Researcher: The target is the organic hydroperoxide resistance protein OhrB from Bacillus subtilis.

Target sequence: ALFTAKVTARGGRAGHITSDDGVLDFDIVMPNAKKEGQTGTNPEQLFAAGYAACFGGALEHVAKEQNIEIDSEIEGQVSLMKDESDGGFKIGVTLVVNTKDLDREKAQELVNAAHEFCPYSKATRGNVDVKLELK

Starting nanobody, numbered sequentially along the chain: QVQLVETGGGLVQPGGSLRLSCTASGFTIDDYDMNWVRQAPGKGLEWLSGIRKFSSNTYYADSVKGRFTISRDNAKNTLYLQMNSLQPDDTAVYFCAREEVTMLDSEIDYWGQGTQVTVSS

Predicted starting complex, target first:
């Protein structure tokens, strides 16, 4: 492995997370249970942050292979949904990609290539419904 | 077996202070989000303040922010509410409440019996 990130969660969706290096140190607060003045994150927000960052890196990588310097913004949208097949829950993902000044046909080509390259895209393929939207 | 007992209520003049206590039995207070809620005469329930399990982060309704302070003493299994600058419209029954969070929602699953606070000249 190139490196391993470690995060400990205590108390589930009403608990707290800490990383071994202290960079992450947040309460986990469900949006529907959030009180006035309370701050916190949730598993869907954390997944969205990780995927957006990962996808942005993948996009820069594939663009650089074509000698293109890209300035992109990735908005990760992760939804918690009921899973009708078993009565449980699942997630859906939309990545909204803004490639700014880049030609739209080239941008779409690079986004598709990034989706093949990105570790999060590989991890979700065949299981999570991931939609890519070029802004 | 789960019980919450509030104490420390009473009569106080406007501008005064009181400290409420809530002693928990049947569970460890640090394992749950704990809250203070009040009910003024003829009114509904008003959430005031909460303290987060584990992290002990605190949060407050705007109506009491800066005047009330929630805290707890895990060794005594006791939750506190320090109330300063009390005014007549703070008159209410004050409840200690335990919160249980589920995948979709949260709820108060245990209430104390309440303690009366009366702010009057």
């Amino acid at each position: 492995a190139l490196f391993t990130a470690k995060v400990t969660a205590r108390g589930g969706r009403a608990g707290h997370i800490t990383s071994d290096d202290g960079v992450l140190d947040f309460d986990i607060v469900m949006p529907n249970a959030k009180k006035e003045g309370q701050t916190g994150t949730n598993p869907e927000q954390l997944f969205a942050a990780g995927y957006a960052a990962c996808f942005g890196g993948a996009l820069e990588h594939v663009a650089k292979e074509q000698n293109i310097e890209i300035d992109s913004e990735i908005e990760g949208q992760v939804s918690l949904m009921k899973d009708e097949s078993d009565g449980g829950f699942k997630i859906g993902v939309t990545l909204v990609v803004n490639t700014k000044d880049l030609d739209r046909e080239k941008a779409q080509e690079l986004v598709n290539a990034a989706h093949e390259f990105c570790p999060y895209s590989k991890a979700t393929r065949g299981n999570v419904d991931v939609k890519l939207e070029l802004k | 077996q789960v019980q919450l007992v509030e104490t420390g209520g009473g009569l106080v003049q406007p501008g005064g202070s009181l400290r409420l206590s809530c002693t928990a039995s049947g569970f460890t207070i640090d394992d749950y989000d704990m809250n203070w809620v009040r009910q003024a005469p003829g009114k509904g329930l008003e959430w005031l303040s909460g303290i987060r399990k584990f992290s002990s982060n605190t949060y407050y309704a705007d109506s009491v922010k800066g005047r009330f302070t929630i805290s707890r003493d895990n060794a005594k299994n006791t939750l506190y509410l320090q109330m300063n600058s009390l005014q007549p419209d703070d008159t209410a029954v004050y409840f200690c409440a335990r919160e249980e969070v589920t995948m979709l929602d949260s709820e108060i699953d245990y209430w104390g019996q309440g303690t009366q606070v009366t702010v009057s000249s």

Modeller: All structures and binding outcomes here are computed predictions, with no experimental measurements behind them.

Researcher: Is S56G/M103F, in the binder's CDR2 and CDR3 loops, expected to increase affinity for the target?

Modeller: Yes, an increase is expected, and this candidate becomes the running best. Met103 lies against the target's Arg13, Leu80 and Phe89. Phe103 keeps Arg13 and Phe89, both plausible partners for an aromatic ring. Position 56 makes no lasting contact either way, but nearby Asn57 settles against target Asp27, and Arg52 shifts a hydrogen bond from the target backbone at Ala14 to Gly15. Either swap could be responsible.

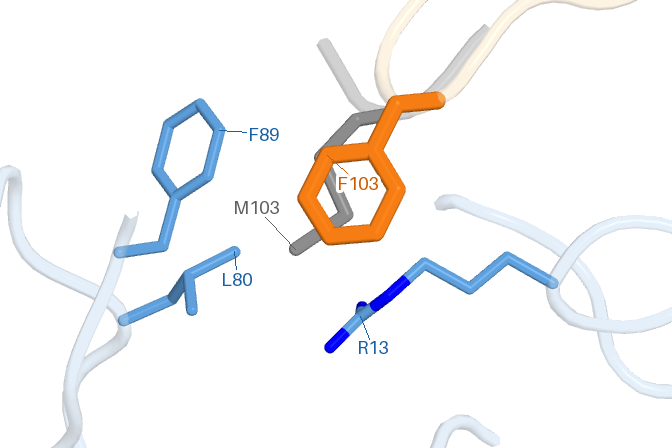
M103F beside target Arg13, Leu80 and Phe89, with the old side chain gray, the new one orange and target residues blue. These views use one predicted model apiece and draw its polar contacts as dashes; the text follows the consensus of the predictions, so the two can differ.

Researcher: Which direction does affinity move with D105G, in CDR3?

Modeller: Downward, by prediction, so Asp105 stays. It forms a hydrogen bond with target Asn32, whereas glycine only grazes Asn32 and Ala33. Losing that bond, or making the loop more flexible, may explain the drop, though CDR2 contacts also shift.

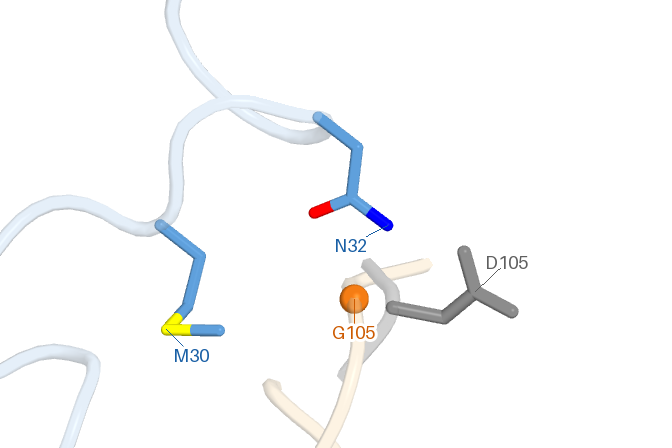
D105G with target Met30 and Asn32.

Researcher: Suppose I say that N57R/V101W, in CDR2 and CDR3, would impair recognition. True?

Modeller: True, predicted recognition is impaired, and neither swap is kept. Arg57 replaces asparagine's hydrogen bond to target Asp27 with a salt bridge and bonds to the backbone of Asp25. Trp101 keeps valine's target partners, Ala14 and Met30, and adds Ala33. However, the binder's Arg52, Phe54 and Ser55 each lose some packing. The added bulk may unsettle CDR2, but I cannot single out either swap.

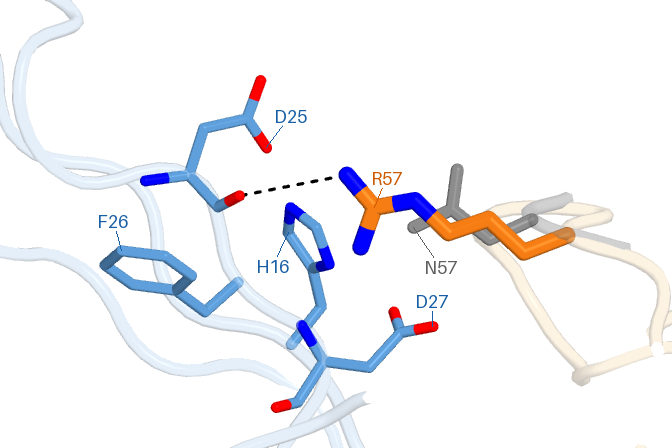
N57R with target His16, Asp25, Phe26 and Asp27.

Researcher: Good or bad for binding: Y59Q/V101S, again in CDR2 and CDR3?

Modeller: Neither, as modelled, and the running best stands. Gln59 still rests against target Gln38, but lacks tyrosine's hydrogen bond to it and its contact with Lys35. Ser101 only brushes target Ala14 and leaves Met30. The binder's Arg52 gains a salt bridge to target Asp27 and a bond to the Ala14 backbone, which may compensate.

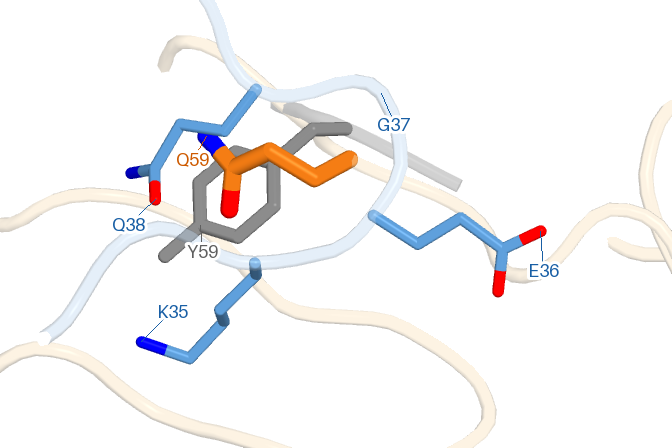
Y59Q with target Lys35, Glu36, Gly37 and Gln38.

Researcher: Tighter or looser binding after L104T, in CDR3?

Modeller: Neither, really, in the prediction, so Leu104 stays. Both residues touch target Phe89 and hydrogen-bond to Asn32 through their own backbone. Such a bond needs no particular side chain, which may be why the smaller, more polar threonine is tolerated.

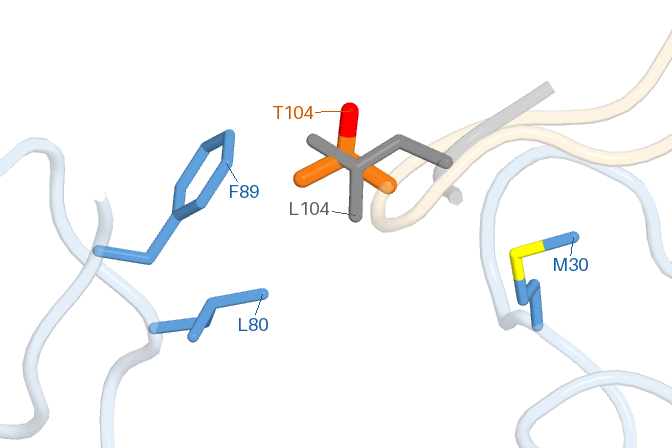
L104T with target Met30, Leu80 and Phe89.

Researcher: Is R52I, in CDR2, expected to increase affinity?

Modeller: No; a large decrease is expected, and Arg52 stays. Arginine lies along target Ala14 and Asp27 and hydrogen-bonds to the backbone of Gly15 and Ile28. Isoleucine merely skims Asp27 and Gln38, and the binder's Tyr59 rearranges its contacts too. A shorter side chain that branches near the backbone seems unable to reach into this site.

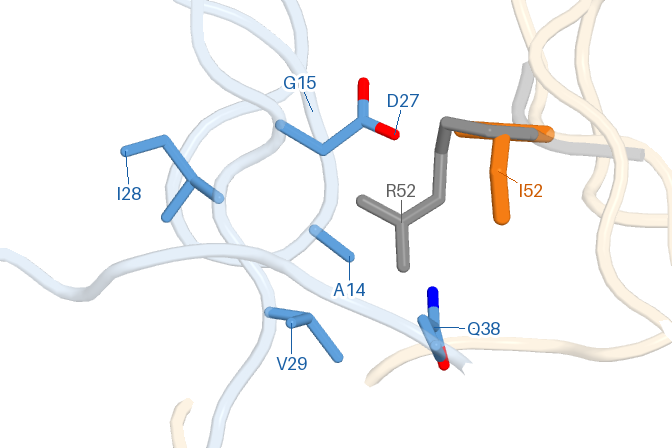
R52I with target Ala14, Gly15, Asp27, Ile28 and Gln38.

Researcher: Which way does affinity move with T58S, also in CDR2?

Modeller: Nowhere; predicted affinity stays put, as does the running best. Neither threonine nor serine engages the target steadily, so removing a methyl group here plausibly matters little. Contacts come and go elsewhere with no evident net effect.

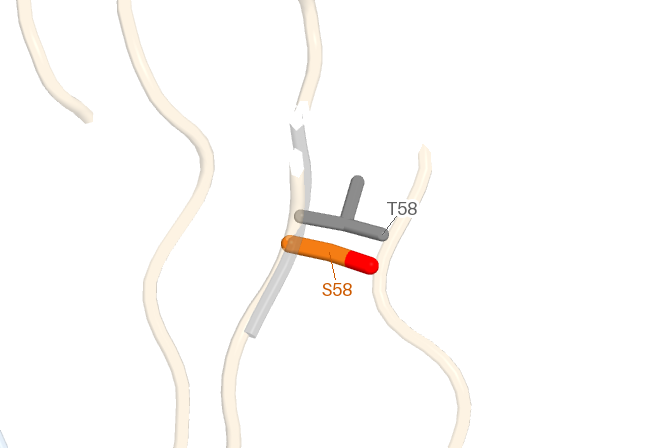
T58S, with no target residue near enough to be drawn.

Researcher: V101F, in CDR3, would impair recognition. True?

Modeller: Not true; recognition is predicted to improve, and Phe101 joins the running best. Valine touches target Ala14 and Met30, while phenylalanine spans Ala14 and Ala33. Its broad ring may cover these small nonpolar side chains more fully. The gain comes even though the binder's Leu104 loses its backbone hydrogen bond to target Asn32.

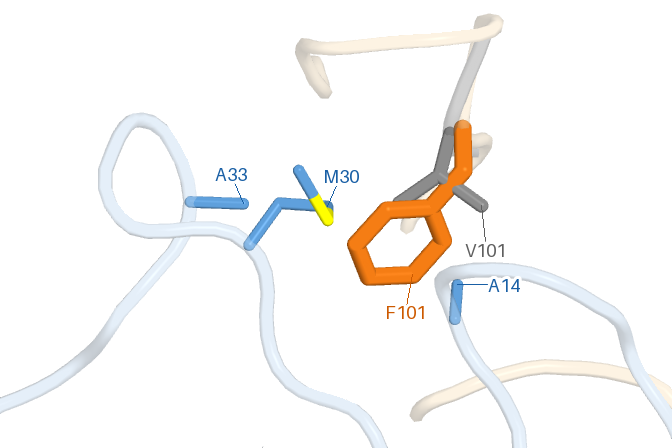
V101F with target Ala14, Met30 and Ala33.

Researcher: Is F101I, at that same position, good or bad for binding?

Modeller: Bad, according to the prediction, so Phe101 remains. Isoleucine keeps target Ala14 but misses Ala33, and the binder's Leu104 comes away from target Leu80. Hydrophobicity alone seems insufficient to reproduce what the ring's reach and shape provide.

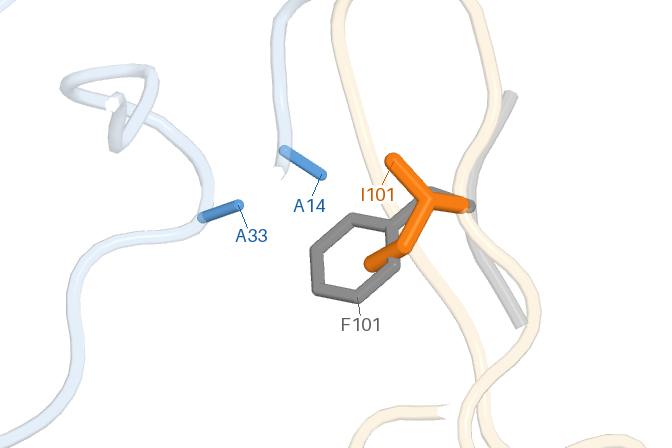
F101I with target Ala14 and Ala33.

Researcher: Tighter or looser after R52F, in CDR2?

Modeller: Looser, as computed, and the swap is dropped. Phenylalanine sits against target Ala14, Gly15 and Asp27, but cannot make arginine's hydrogen bonds to the Gly15 and Ile28 backbone. The binder's Lys53, Ser55 and Asn57 lose packing while Phe54 gains some, suggesting that the loop has to adjust around a rigid ring.

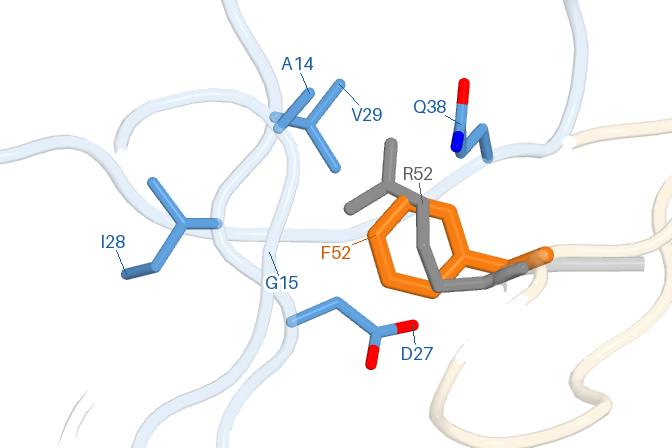
R52F with target Ala14, Gly15, Asp27 and Ile28.

Researcher: Should we expect R52M to increase affinity?

Modeller: No; essentially no change is expected, and the running best keeps Arg52. Methionine also gives up the bonds to the target backbone, along with the positive charge, yet it fits against target Gly15 and Asp27. Those bonds therefore look dispensable. Set beside isoleucine and phenylalanine, this suggests that length and flexibility matter here.

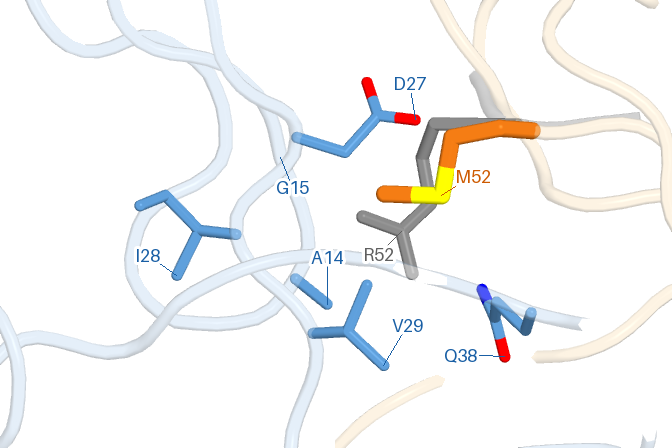
R52M with target Ala14, Gly15, Asp27 and Ile28.

Researcher: Where does affinity go with R52S/F101V, in CDR2 and CDR3?

Modeller: Downward in the prediction, so neither swap is carried forward. Ser52 hydrogen-bonds to target Asp27 but lacks arginine's packing and its bonds to the target backbone. Val101 holds target Ala14 and loses Ala33. Both side chains shrink, and either could contribute to the loss.

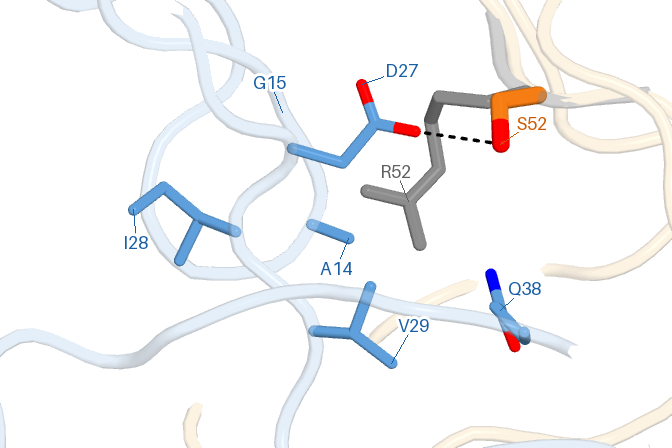
R52S with target Ala14, Gly15, Asp27 and Ile28.

Researcher: Is it true that N57Y/F103N, in those same loops, would impair recognition?

Modeller: True, and the predicted loss is large, so the running best is unchanged. Tyr57 lies against target His16 and Asp27, trading asparagine's hydrogen bond with Asp27 for one with Asp25. Asn103 has no stable contact, leaving target Arg13 and Phe89 without the ring that covered them. That is a plausible cost, although the swap at 57 may share the blame.

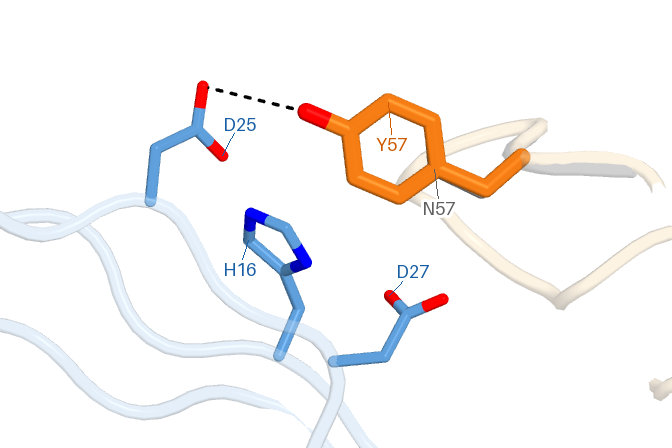
N57Y with target His16, Asp25 and Asp27.

Researcher: Good or bad for binding: R52Q/K53N, side by side in CDR2?

Modeller: Neither good nor bad, as modelled, and the pair is not adopted. Gln52 retains contact with target Asp27 and bonds to the backbone at Ala14 and Gly15, where arginine uses Gly15 and Ile28. Asn53 scarcely reaches target Ala14, losing lysine's hydrogen bond there. Glutamine fits the idea that a fairly long, flexible side chain can serve at 52 without a charge.

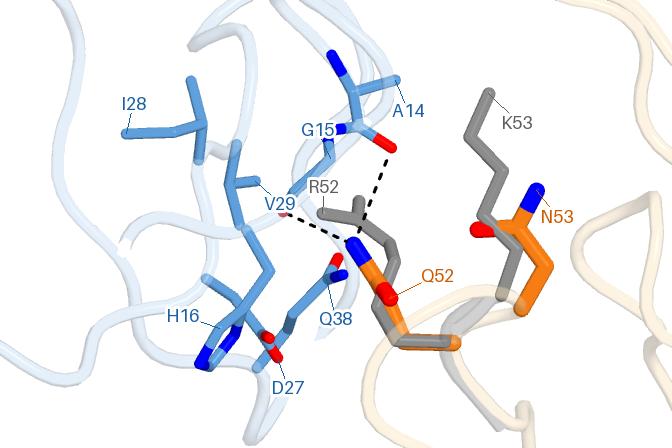
R52Q/K53N with target Ala14, Gly15, His16, Asp27 and Ile28.

Researcher: Tighter or looser after R52S/S106P, in CDR2 and CDR3?

Modeller: Looser binding is predicted, and both swaps are left behind. Ser52 again offers a hydrogen bond to target Asp27 in place of arginine's wider contacts. Pro106 rests on target Ala33, which Ser106 only brushes. Both candidates with Ser52 fall back, hinting that serine is too short, but neither tests it alone.

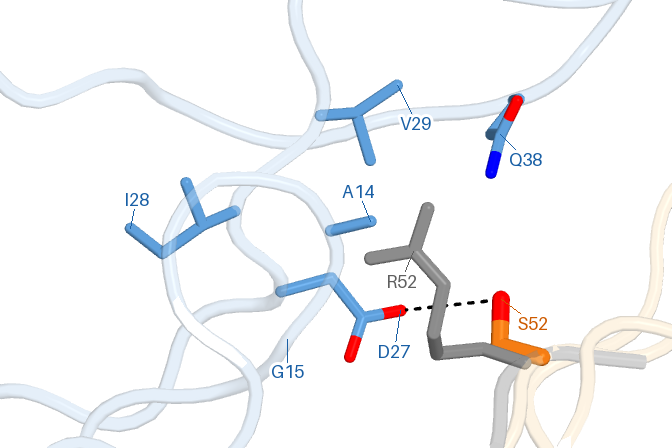
R52S with target Ala14, Gly15, Asp27, Ile28 and Val29.

Researcher: Is K53R, in CDR2, expected to increase affinity?

Modeller: Yes, a slight increase is expected, and Arg53 enters the running best. Like lysine, it touches target Ala14 and hydrogen-bonds to its backbone, and it now does the same at Gly11. Arginine's broad guanidinium group seems suited to bridging backbone carbonyls. Meanwhile, the binder's Tyr59 loses its hydrogen bond to target Gln38.

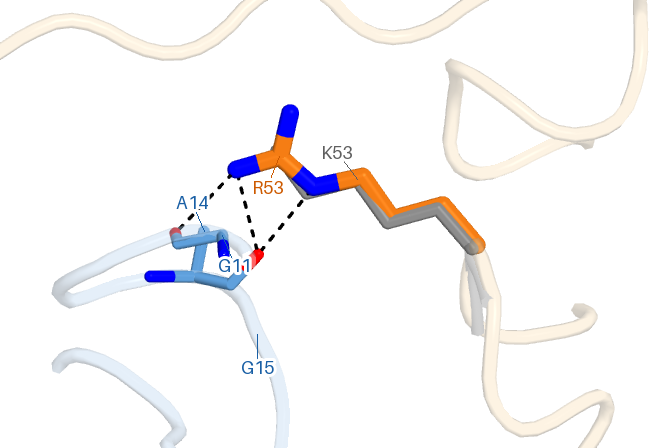
K53R with target Gly11, Ala14 and Gly15.

Researcher: Which direction does affinity take with F101V/E107Y, both in CDR3?

Modeller: Computed affinity stays about level, so the running best holds. In that design Phe101 now touches target Ala14 and Met30, and valine keeps only Met30. Position 107 has no persistent contact as glutamate or tyrosine, while the binder's Tyr59 regains its bond to target Gln38. Given phenylalanine's earlier advantage, E107Y may compensate, or the ring may matter less alongside Arg53. The contacts do not settle it.

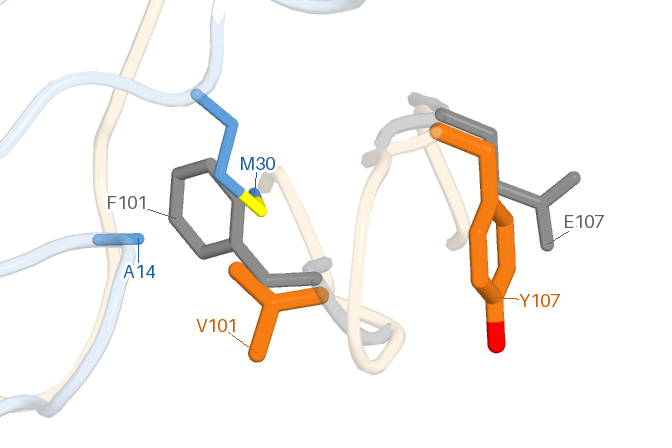
F101V/E107Y with target Ala14 and Met30.

Researcher: F101K would impair recognition. True?

Modeller: True, poorer recognition is predicted, and Phe101 stays. Lysine keeps contact with target Ala14, loses Met30 and brings a positive charge close to the target's Lys35. Repulsion and reduced nonpolar contact probably both count against it.

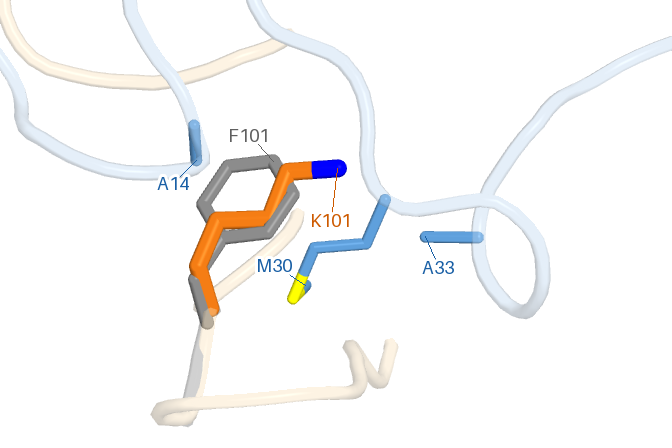
F101K with target Ala14, Met30 and Ala33.

Researcher: Is T102M, in CDR3, good or bad for binding?

Modeller: Neither, by prediction, so Thr102 remains. Threonine only grazes target Met30, and methionine finds no steady partner, so its extra nonpolar surface apparently goes unused. The binder's Arg53 loses its packing against target Gly11 at no evident cost.

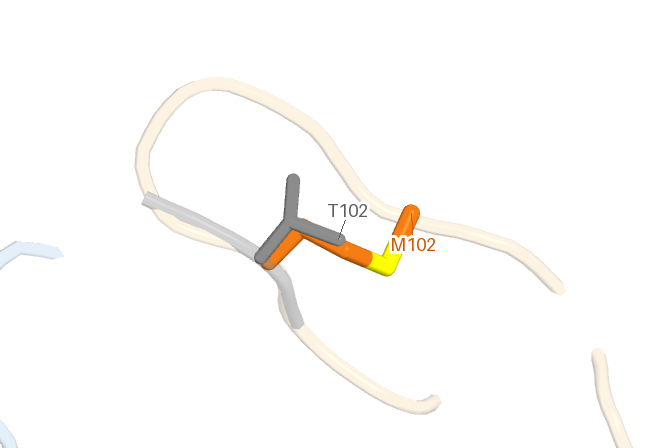
T102M, with no target residue close enough to be shown.

Researcher: Which design comes out best overall?

Modeller: The one carrying K53R/S56G/V101F/M103F. It is predicted to bind far better than the starting nanobody, and its interface is modelled with confidence.

Its sequence is: QVQLVETGGGLVQPGGSLRLSCTASGFTIDDYDMNWVRQAPGKGLEWLSGIRRFSGNTYYADSVKGRFTISRDNAKNTLYLQMNSLQPDDTAVYFCAREEFTFLDSEIDYWGQGTQVTVSS

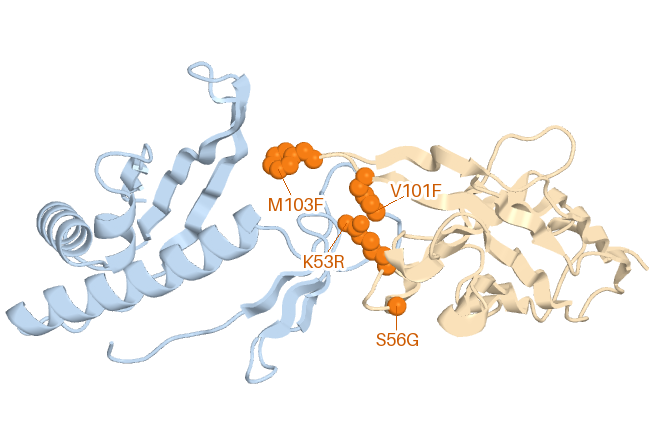
The whole final complex, with the target pale blue, the binder pale orange and the side chains that differ from the start as orange spheres.

Researcher: What does this target want from a binder?

Modeller: The predictions favor a largely polar CDR2 and a nonpolar patch on CDR3. In CDR2, position 52 prefers a long, flexible side chain reaching target Gly15 and Asp27. Arginine serves, methionine does about as well, and glutamine is tolerated alongside K53N. At 53, arginine has a slight edge over lysine, probably by bonding to the target backbone at Gly11 as well as Ala14. The binder's Ser55 and Asn57 supply hydrogen bonds to target Asp27.

In CDR3, they favor phenylalanine at 101, over target Ala14 and Met30 or Ala33, although valine paired with E107Y matches it. Phe103 sits against target Arg13 and Phe89, but its benefit is never separated from that of Gly56. Aspartate is preferred to glycine at 105, while positions 58, 102 and 104 tolerate the swaps tried. The binder's Phe54 meets target Arg10 and Gly11, and its Trp47, Tyr59, Asp62 and Glu99 engage the target loop from Lys35 to Gln38, though none of these is tested alone.

The predictions argue against isoleucine above all at 52, and also phenylalanine and probably serine. They disfavor replacing Phe101 with isoleucine, or with lysine so near target Lys35. Bulky residues at 57 and a small polar one at 103 also deserve caution, though that evidence comes only from paired swaps.